Q: One arginine on the target, a head-tail adaptor protein from Bacillales, sits among an antibody's light-chain loops, close to another positive charge. How does this antibody Fv meet it?

Target: MRQFRFAGVVRKYFRPYTLVRDNGGNYVKGKWVPNEPERVQRSGSIQPISASLRATEGGNYTETDRMLYTTATHTTGEVIEYLDVQYTVNESPERDYSDINQYLLRKVVANAPI

Starting binder: VH: QVQLTESGPGLVAPSQSLSITCTVSGFSLTDAAVHWVRQPPGKGLEWLVVIYSSGNKYYNSALKSRLSISKDNSKSQVFLKMNSLQTDDTAMYYCARTSEEDYWGQGTTLTVSS VL: DIELTQSPATLSVTPGDSVSLSCRASQSISGFLHWYQQKSHESPRLLIKYATDLESGIPSRFSGSGSGTDFTLSINSVETEDFGMYFCQQSSSYTRTFGGGTKLEIK

This is the structural model for those sequences.
Amino acid sequence: MRQFRFAGVVRKYFRPYTLVRDNGGNYVKGKWVPNEPERVQRSGSIQPISASLRATEGGNYTETDRMLYTTATHTTGEVIEYLDVQYTVNESPERDYSDINQYLLRKVVANAPI
Amino acid sequence: QVQLTESGPGLVAPSQSLSITCTVSGFSLTDAAVHWVRQPPGKGLEWLVVIYSSGNKYYNSALKSRLSISKDNSKSQVFLKMNSLQTDDTAMYYCARTSEEDYWGQGTTLTVSS
Amino acid sequence: DIELTQSPATLSVTPGDSVSLSCRASQSISGFLHWYQQKSHESPRLLIKYATDLESGIPSRFSGSGSGTDFTLSINSVETEDFGMYFCQQSSSYTRTFGGGTKLEIK
């Protein structure tokens, strides 16, 4: 019962975000030239890392890190975009709920691969 | 409060270059993307370019050879340059945070006339 | 680049009428479609994001529908303040594009 109610409450706070995928490319004069990435719409909740989690975990969280809550499945190294900011999906330090996936998001720095 | 303000030369001769500046406040350029959009008098909107917080840039395909964008995060400024101006480049030029956000400058008018 | 075709080019209506504005994409853009309003001498204003999501502060008489290639902005009971230009924009590509616009004018 609790799992159903939690998922329902969290979903009403879901907002669109974008999954950014490699979209192949071509060799031009022996150099690989990638196509523009594919953009795929997803829905989830992207929140700042809580002060409690930063204090409790003692980890390498930064002010730019985010936590993604979604029903979508992601793998480490995937890129997502939210409010025109790009993030790399990293492994979650925690899984609190069985019907909602949780992922750590790290802000993409300059010259990062996409 | 978030603000964007465009400033530019107003009047430029054909074949010259445009340089316009978007000065932002209420947010950091490390936390948002900034777009440039233009509107010729009495006509529709034409998207020009975006610069992401990471520094990644994407250009209108038809104008890519004449456009460049850069930013100075410490000065909170985004710079648009357009070369080889012609009379049909006469327009209102806006900088904006758009798509999931709705922050637009008031625009700056460029007239290209001999 | 992805072309957006808006129709009609002009809608002439009386306040109180309900209207629909069309935006068609040259290829699927999924739900990456946003609607803007622009009144005379003003900057554009976001109304609907991601085809259906009403922007905060926008009256509920505005609604959006569609996915893929065909999108609609609906205004239930047009008010005098609603006259102006309406543009769709796609963000399915990093290279964004706007539609040509629909002018909503008083009959």

A: That is target Arg39, and the like charge is Arg96 of the light chain (LC), which also forms a salt bridge with target Asp84. LC Phe32 and Tyr94 pack against Arg39, while the heavy chain (HC) reaches target Glu81, Leu83, Asp84 and Lys107. Numbering is sequential along each chain. All structures and outcomes here come from computed predictions, not measurements. Each mutant is compared with the template, the best design so far.

Q: LC Tyr50 rests on target Pro16, and LC Ser93 hydrogen-bonds to target Glu36. Hypothetically, would LC Y50W/S93W make binding worse or better?

A: Worse, by prediction. Trp50 spreads over target Arg15, Pro16, Tyr82 and Leu83, but Trp93 only grazes Arg39. The binder shifts, gaining HC contacts at target Val108 to Ala110 while LC Phe32 leaves Thr18, Arg39 and Val40. The added bulk may displace more than it gains.

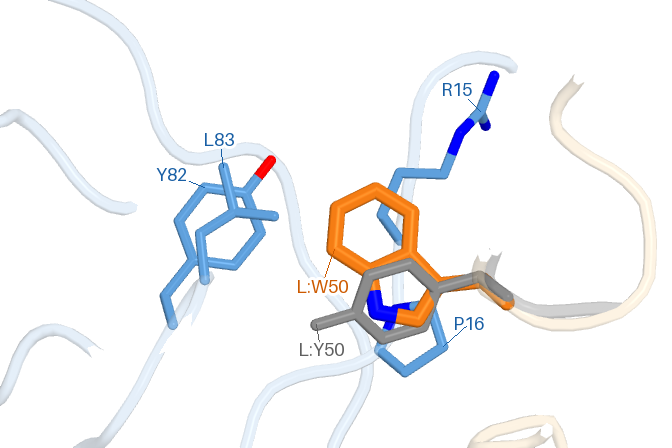
LC Y50W beside target Arg15, Pro16, Tyr82 and Leu83, with the old side chain gray, the new one orange and the target's residues blue. Here and below, any dashes link polar atoms that lie close in one sampled model; the description keeps to bonds found in a majority of the models.

Q: In CDR-L1, Gly31 brushes target Gln41, and Phe32 lies against target Thr18, Arg39, Val40 and Gln41. True or false: with LC G31L/F32G, the binder no longer binds as well as the template.

A: True, it is predicted to bind far less well, and no reliable pose emerges. Losing the broad aromatic ring is a plausible cause, though leucine at 31 may contribute.

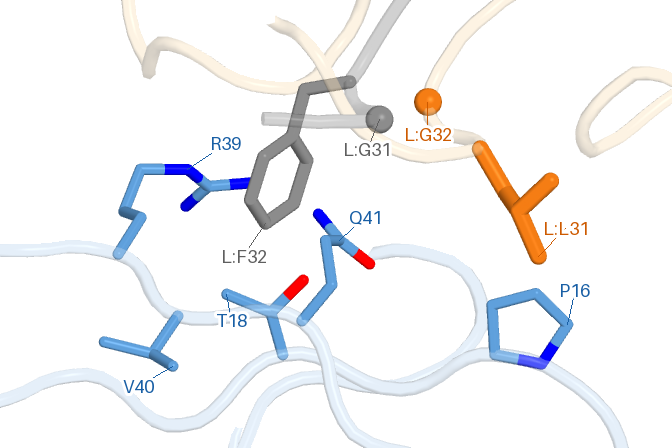
LC G31L/F32G with target Thr18, Arg39, Val40 and Gln41.

Q: Tyr94 in CDR-L3 packs against target Glu36, Pro37, Arg39 and Glu81, with hydrogen bonds to Glu36, Glu81 and Gln86. Any binding benefit from LC Y94W?

A: Yes, a predicted benefit, and this becomes the template. Trp94 covers target Val20, Glu36, Pro37 and Arg39 and hydrogen-bonds to the Pro37 backbone. The larger ring probably suits this mix of nonpolar side chains and flat arginine surface. As the pose shifts, HC Tyr58 meets target Glu36, HC Glu100 pairs with Arg66 and LC Ser30 reaches Gln41, though some HC contacts with Asp84 and Lys107 go.

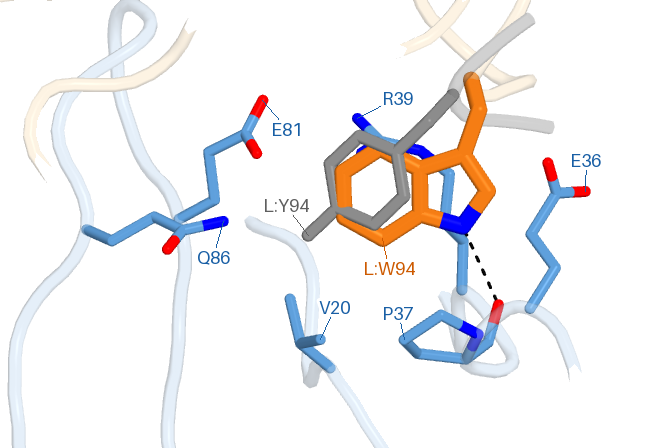
LC Y94W among target Val20, Glu36, Pro37 and Arg39.

Q: HC Asp31 makes a backbone hydrogen bond with target Lys107. HC Tyr52 hydrogen-bonds to target Glu81 and packs on it and Gln86. Would HC D31E/Y52H be worse or better?

A: Much worse, in the model. HC Glu31 hardly reaches the target, and His52 trades Glu81 for target Asp84, keeping Gln86. Histidine may be too short to replace the tyrosine's bond to Glu81, but the two edits cannot be separated.

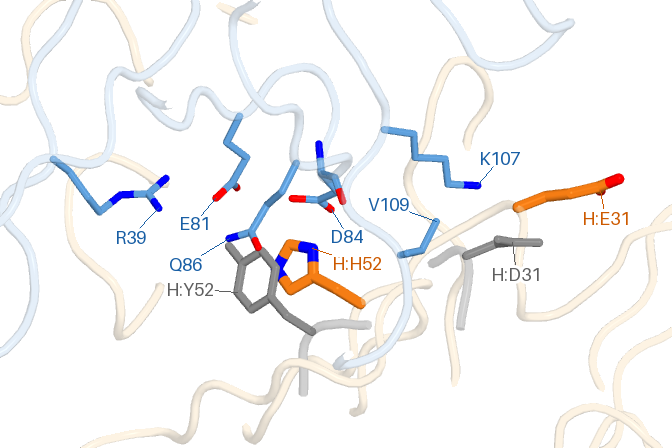
HC D31E/Y52H near target Glu81, Asp84, Gln86 and Lys107.

Q: HC Ser99 skims target Leu83 and Val85, and LC Gly31 now skims target Pro16. True or false: HC S99T with LC G31S weakens binding.

A: True, the predicted binding is weaker. Thr99 packs on target Leu83 and Ser31 gains a backbone hydrogen bond with Gln41. However, LC Phe32, Tyr50 and Asp53 lose their packing on target Tyr17, Tyr82 and Arg15 respectively, which may outweigh those gains.

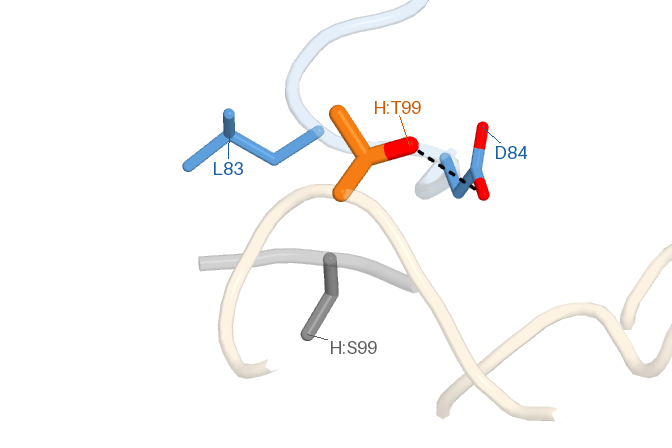
HC S99T beside target Leu83 and Asp84.

Q: HC Ser54 has only glancing contact with target Val109 and Asn111. Any benefit from HC S54N?

A: No benefit and no harm is predicted, so the template stays. Asn54 merely brushes target Gln86, Val108, Ala110 and Asn111. Both small polar residues seem too peripheral to matter.

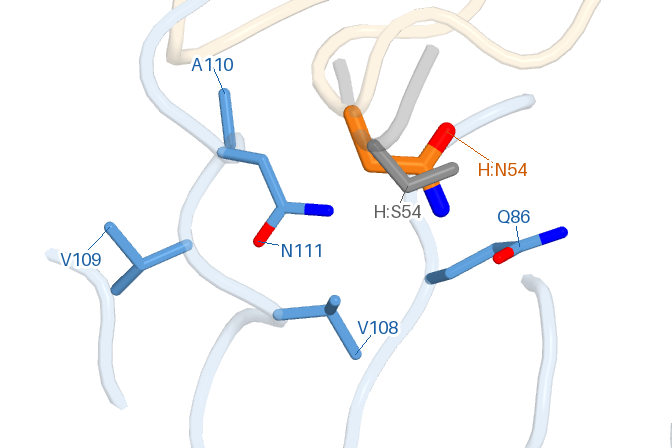
HC S54N near target Gln86, Val108, Val109, Ala110 and Asn111.

Q: LC Trp94 covers target Val20, Glu36, Pro37 and Arg39. Hypothetically, would LC W94L make binding worse or better?

A: Far worse, as computed. Leucine keeps target Glu36 and Arg39 but loses Val20 and Pro37, and the contacts of HC Tyr58, LC Ser30 and LC Ser92 go too. Hydrophobicity alone appears insufficient: leucine lacks both a wide ring and a side-chain hydrogen-bond donor.

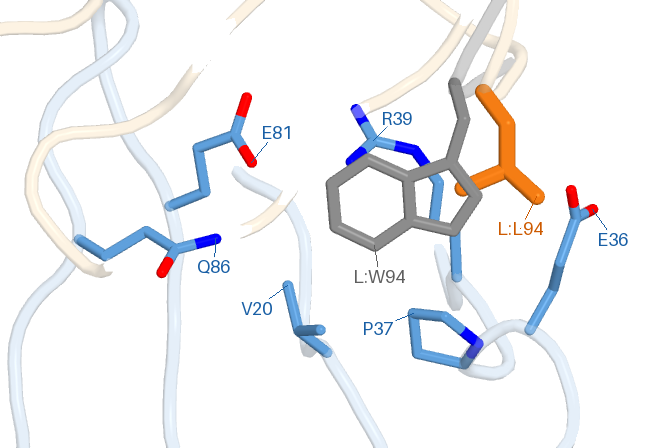
LC W94L among target Val20, Glu36, Pro37 and Arg39.

Q: HC Tyr58 leans on target Glu36, and LC Asp53 packs and forms a salt bridge with target Arg15. True or false: HC Y58A with LC D53N binds less well than the template.

A: True, and by a wide predicted margin, with no dependable pose. One edit removes a ring and the other a charge, and this mutant alone cannot say which matters.

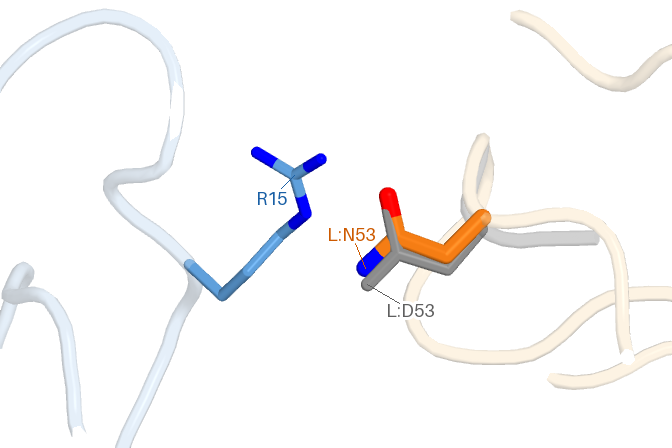
LC D53N beside target Arg15.

Q: HC Ala33, in CDR-H1, just touches target Asp84. Any binding benefit from HC A33Q?

A: None. It is a large predicted liability, and the model finds no convincing placement. Glutamine could in principle hydrogen-bond to an aspartate, but there is probably too little room for it here.

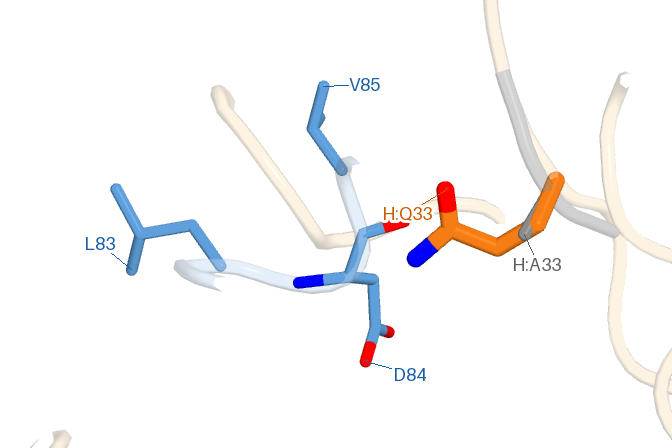
HC A33Q near target Leu83, Asp84 and Val85.

Q: Would LC D53A alone, which changes the salt-bridge partner of target Arg15, be worse or better?

A: Neither, by prediction, and it is not kept. Ala53 still packs on Arg15. The salt bridge appears dispensable, perhaps because water competes for it. That points suspicion at HC Y58A in the earlier pair, without proving it.

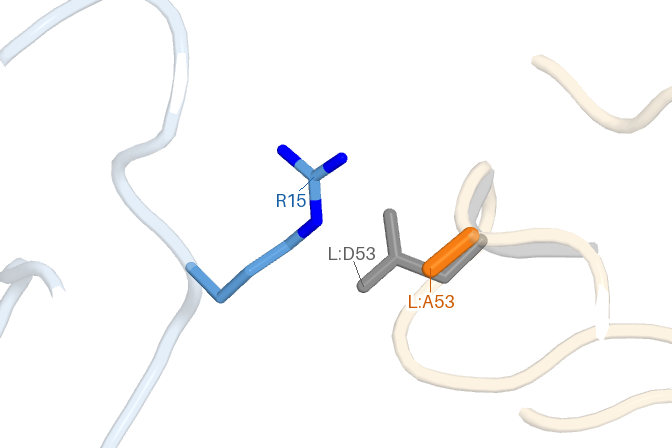
LC D53A beside target Arg15.

Q: HC Ser53 grazes target Val108. LC Tyr50 packs on target Pro16, Tyr82 and Leu83 and hydrogen-bonds to the Leu83 backbone. True or false: HC S53Y with LC Y50E weakens binding.

A: True, the model expects much weaker binding and settles on no trustworthy pose. Glutamate would put a charge against a largely nonpolar patch, and tyrosine may be too bulky at HC 53. Either could be responsible.

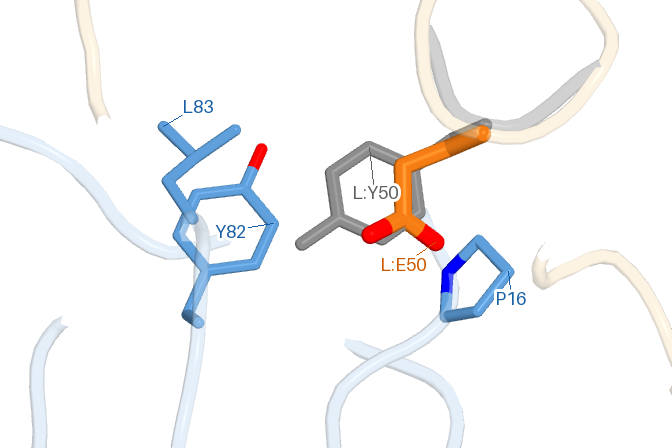
LC Y50E with target Pro16, Tyr82 and Leu83.

Q: LC Gly31 has no side chain and only skims target Pro16. Any benefit from LC G31W?

A: None, it is a predicted liability. Trp31 does pack on Pro16, but LC Tyr50 loses target Tyr82. A side chain here may disturb its neighbours' fit.

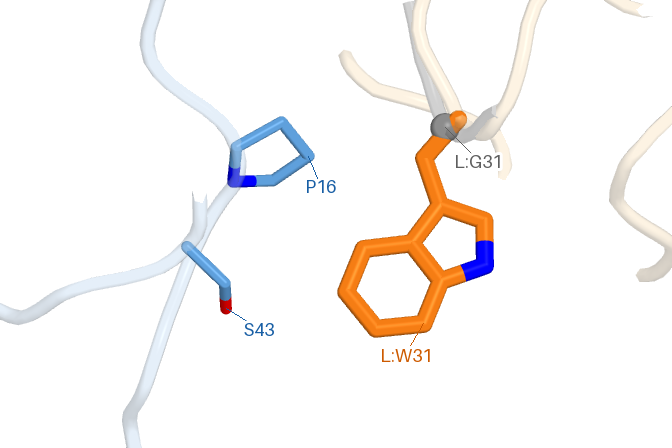
LC G31W near target Pro16 and Ser43.

Q: LC Ser28 lightly touches target Gln41, as LC Gly31 does Pro16. Hypothetically, would LC S28A/G31N be worse or better?

A: Worse, in the prediction. Ala28 makes no lasting contact and Asn31 packs on target Pro16. LC Phe32 loses target Tyr17, while LC Tyr50 loses Tyr82 and its bond to Leu83. Every mutant so far that replaces Gly31 fares worse, suggesting the loop needs glycine's small size or flexibility, although only G31W isolates the position.

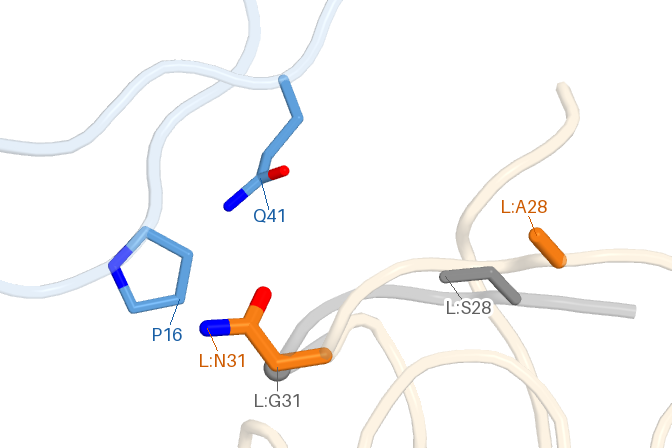
LC S28A/G31N near target Pro16 and Gln41.

Q: HC His35 hydrogen-bonds to target Asp84, and HC Ser53 grazes target Val108. True or false: with HC H35R/S53V, the binder no longer binds as well.

A: False; it is predicted to bind better, and both edits enter the template. Arg35 scarcely contacts Asp84, while Val53 packs on target Val109 and Ala110. HC Thr30 gains a backbone hydrogen bond with Ala110, and HC Thr98 packs on Asp84. A compact nonpolar side chain plausibly suits that nonpolar loop, but neither edit can take the credit alone.

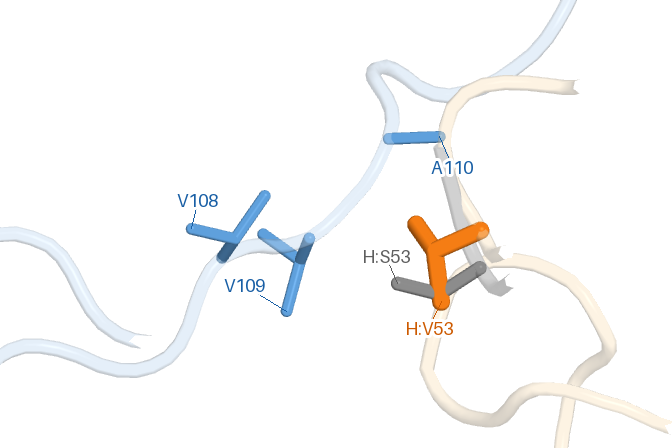
HC S53V beside target Val108, Val109 and Ala110.

Q: HC Ala33 sits at the edge of target Asp84, and LC Ser91 makes a backbone hydrogen bond with target Arg39. Any benefit from HC A33H with LC S91Q?

A: None. The predicted loss is large. His33 finds no steady partner, and the binder moves so that Gln91 meets target Arg95 and Asp96, away from its former site. Crowding at HC 33 would fit the A33Q result, though the LC edit may also contribute.

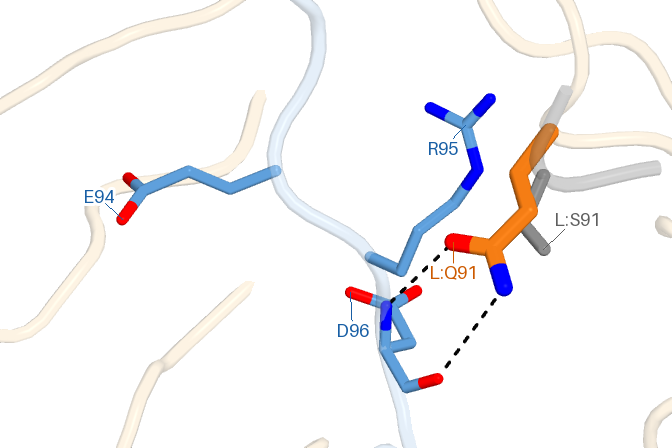
LC S91Q with target Glu94, Arg95 and Asp96.

Q: LC Thr52 brushes target Arg15, the salt-bridge partner of LC Asp53. Would LC T52L/D53F make binding worse or better?

A: Neither, as modelled, so the template is unchanged. Leu52 has no stable contact, and Phe53 packs on Arg15. As with alanine, the negative charge seems unnecessary.

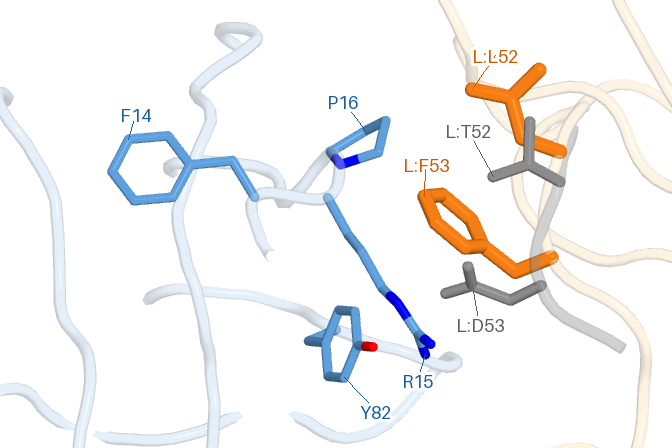
LC T52L/D53F near target Phe14, Arg15, Pro16 and Tyr82.

Q: LC Ser92 makes a backbone hydrogen bond with target Arg39. True or false: LC S92N weakens binding.

A: False; it is expected to bind about as well, and it is not carried forward. Asn92 keeps that bond and adds one to target Gln41. The new bond may simply replace one with water.

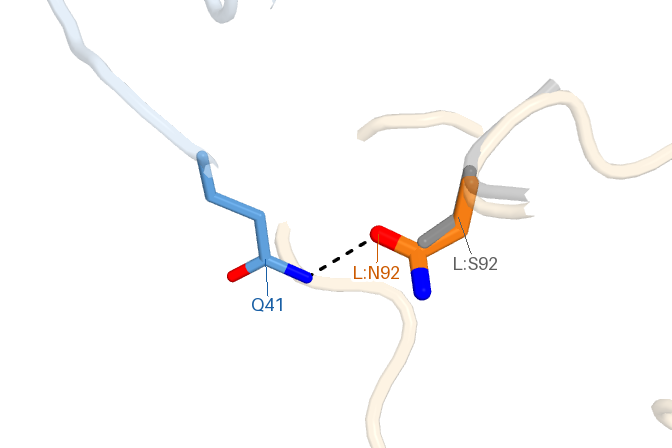
LC S92N beside target Gln41.

Q: Which design comes out best overall?

A: The one carrying LC Y94W and HC H35R/S53V. It is predicted to bind better than the start, with moderate confidence in the modelled interface.

Final binder: VH: QVQLTESGPGLVAPSQSLSITCTVSGFSLTDAAVRWVRQPPGKGLEWLVVIYVSGNKYYNSALKSRLSISKDNSKSQVFLKMNSLQTDDTAMYYCARTSEEDYWGQGTTLTVSS VL: DIELTQSPATLSVTPGDSVSLSCRASQSISGFLHWYQQKSHESPRLLIKYATDLESGIPSRFSGSGSGTDFTLSINSVETEDFGMYFCQQSSSWTRTFGGGTKLEIK

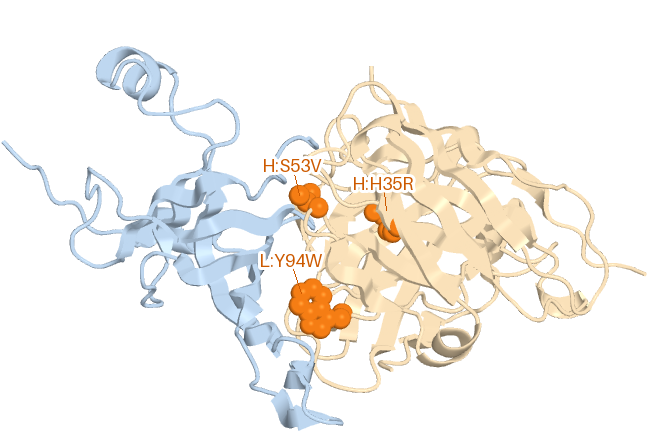
The whole final complex, with the target pale blue, the binder pale orange and the side chains that differ from the start as orange spheres.

Q: What does this target want from a binder?

A: Most clearly, the predictions favor a large aromatic at LC 94, against target Val20, Pro37 and Arg39: tryptophan beats tyrosine, and leucine falls far short. They also favor keeping the rings of LC Phe32 and Tyr50 around target Pro16, HC Tyr52 at Glu81 and HC Tyr58 at Glu36, though that evidence comes from paired edits. Valine at HC 53, facing target Val109 and Ala110, is favored together with HC Arg35.

The modelled interface also holds backbone bonds from LC Ser91 and Ser92 to target Arg39, and untested salt bridges from LC Arg96 to Glu81 and Asp84 and from HC Glu100 to Arg66. LC 53, LC 92 and HC 54 tolerate the substitutions tried. What the predictions disfavor is enlarging HC Ala33 or LC Gly31, and gaining a local contact at the expense of the aromatic packing nearby.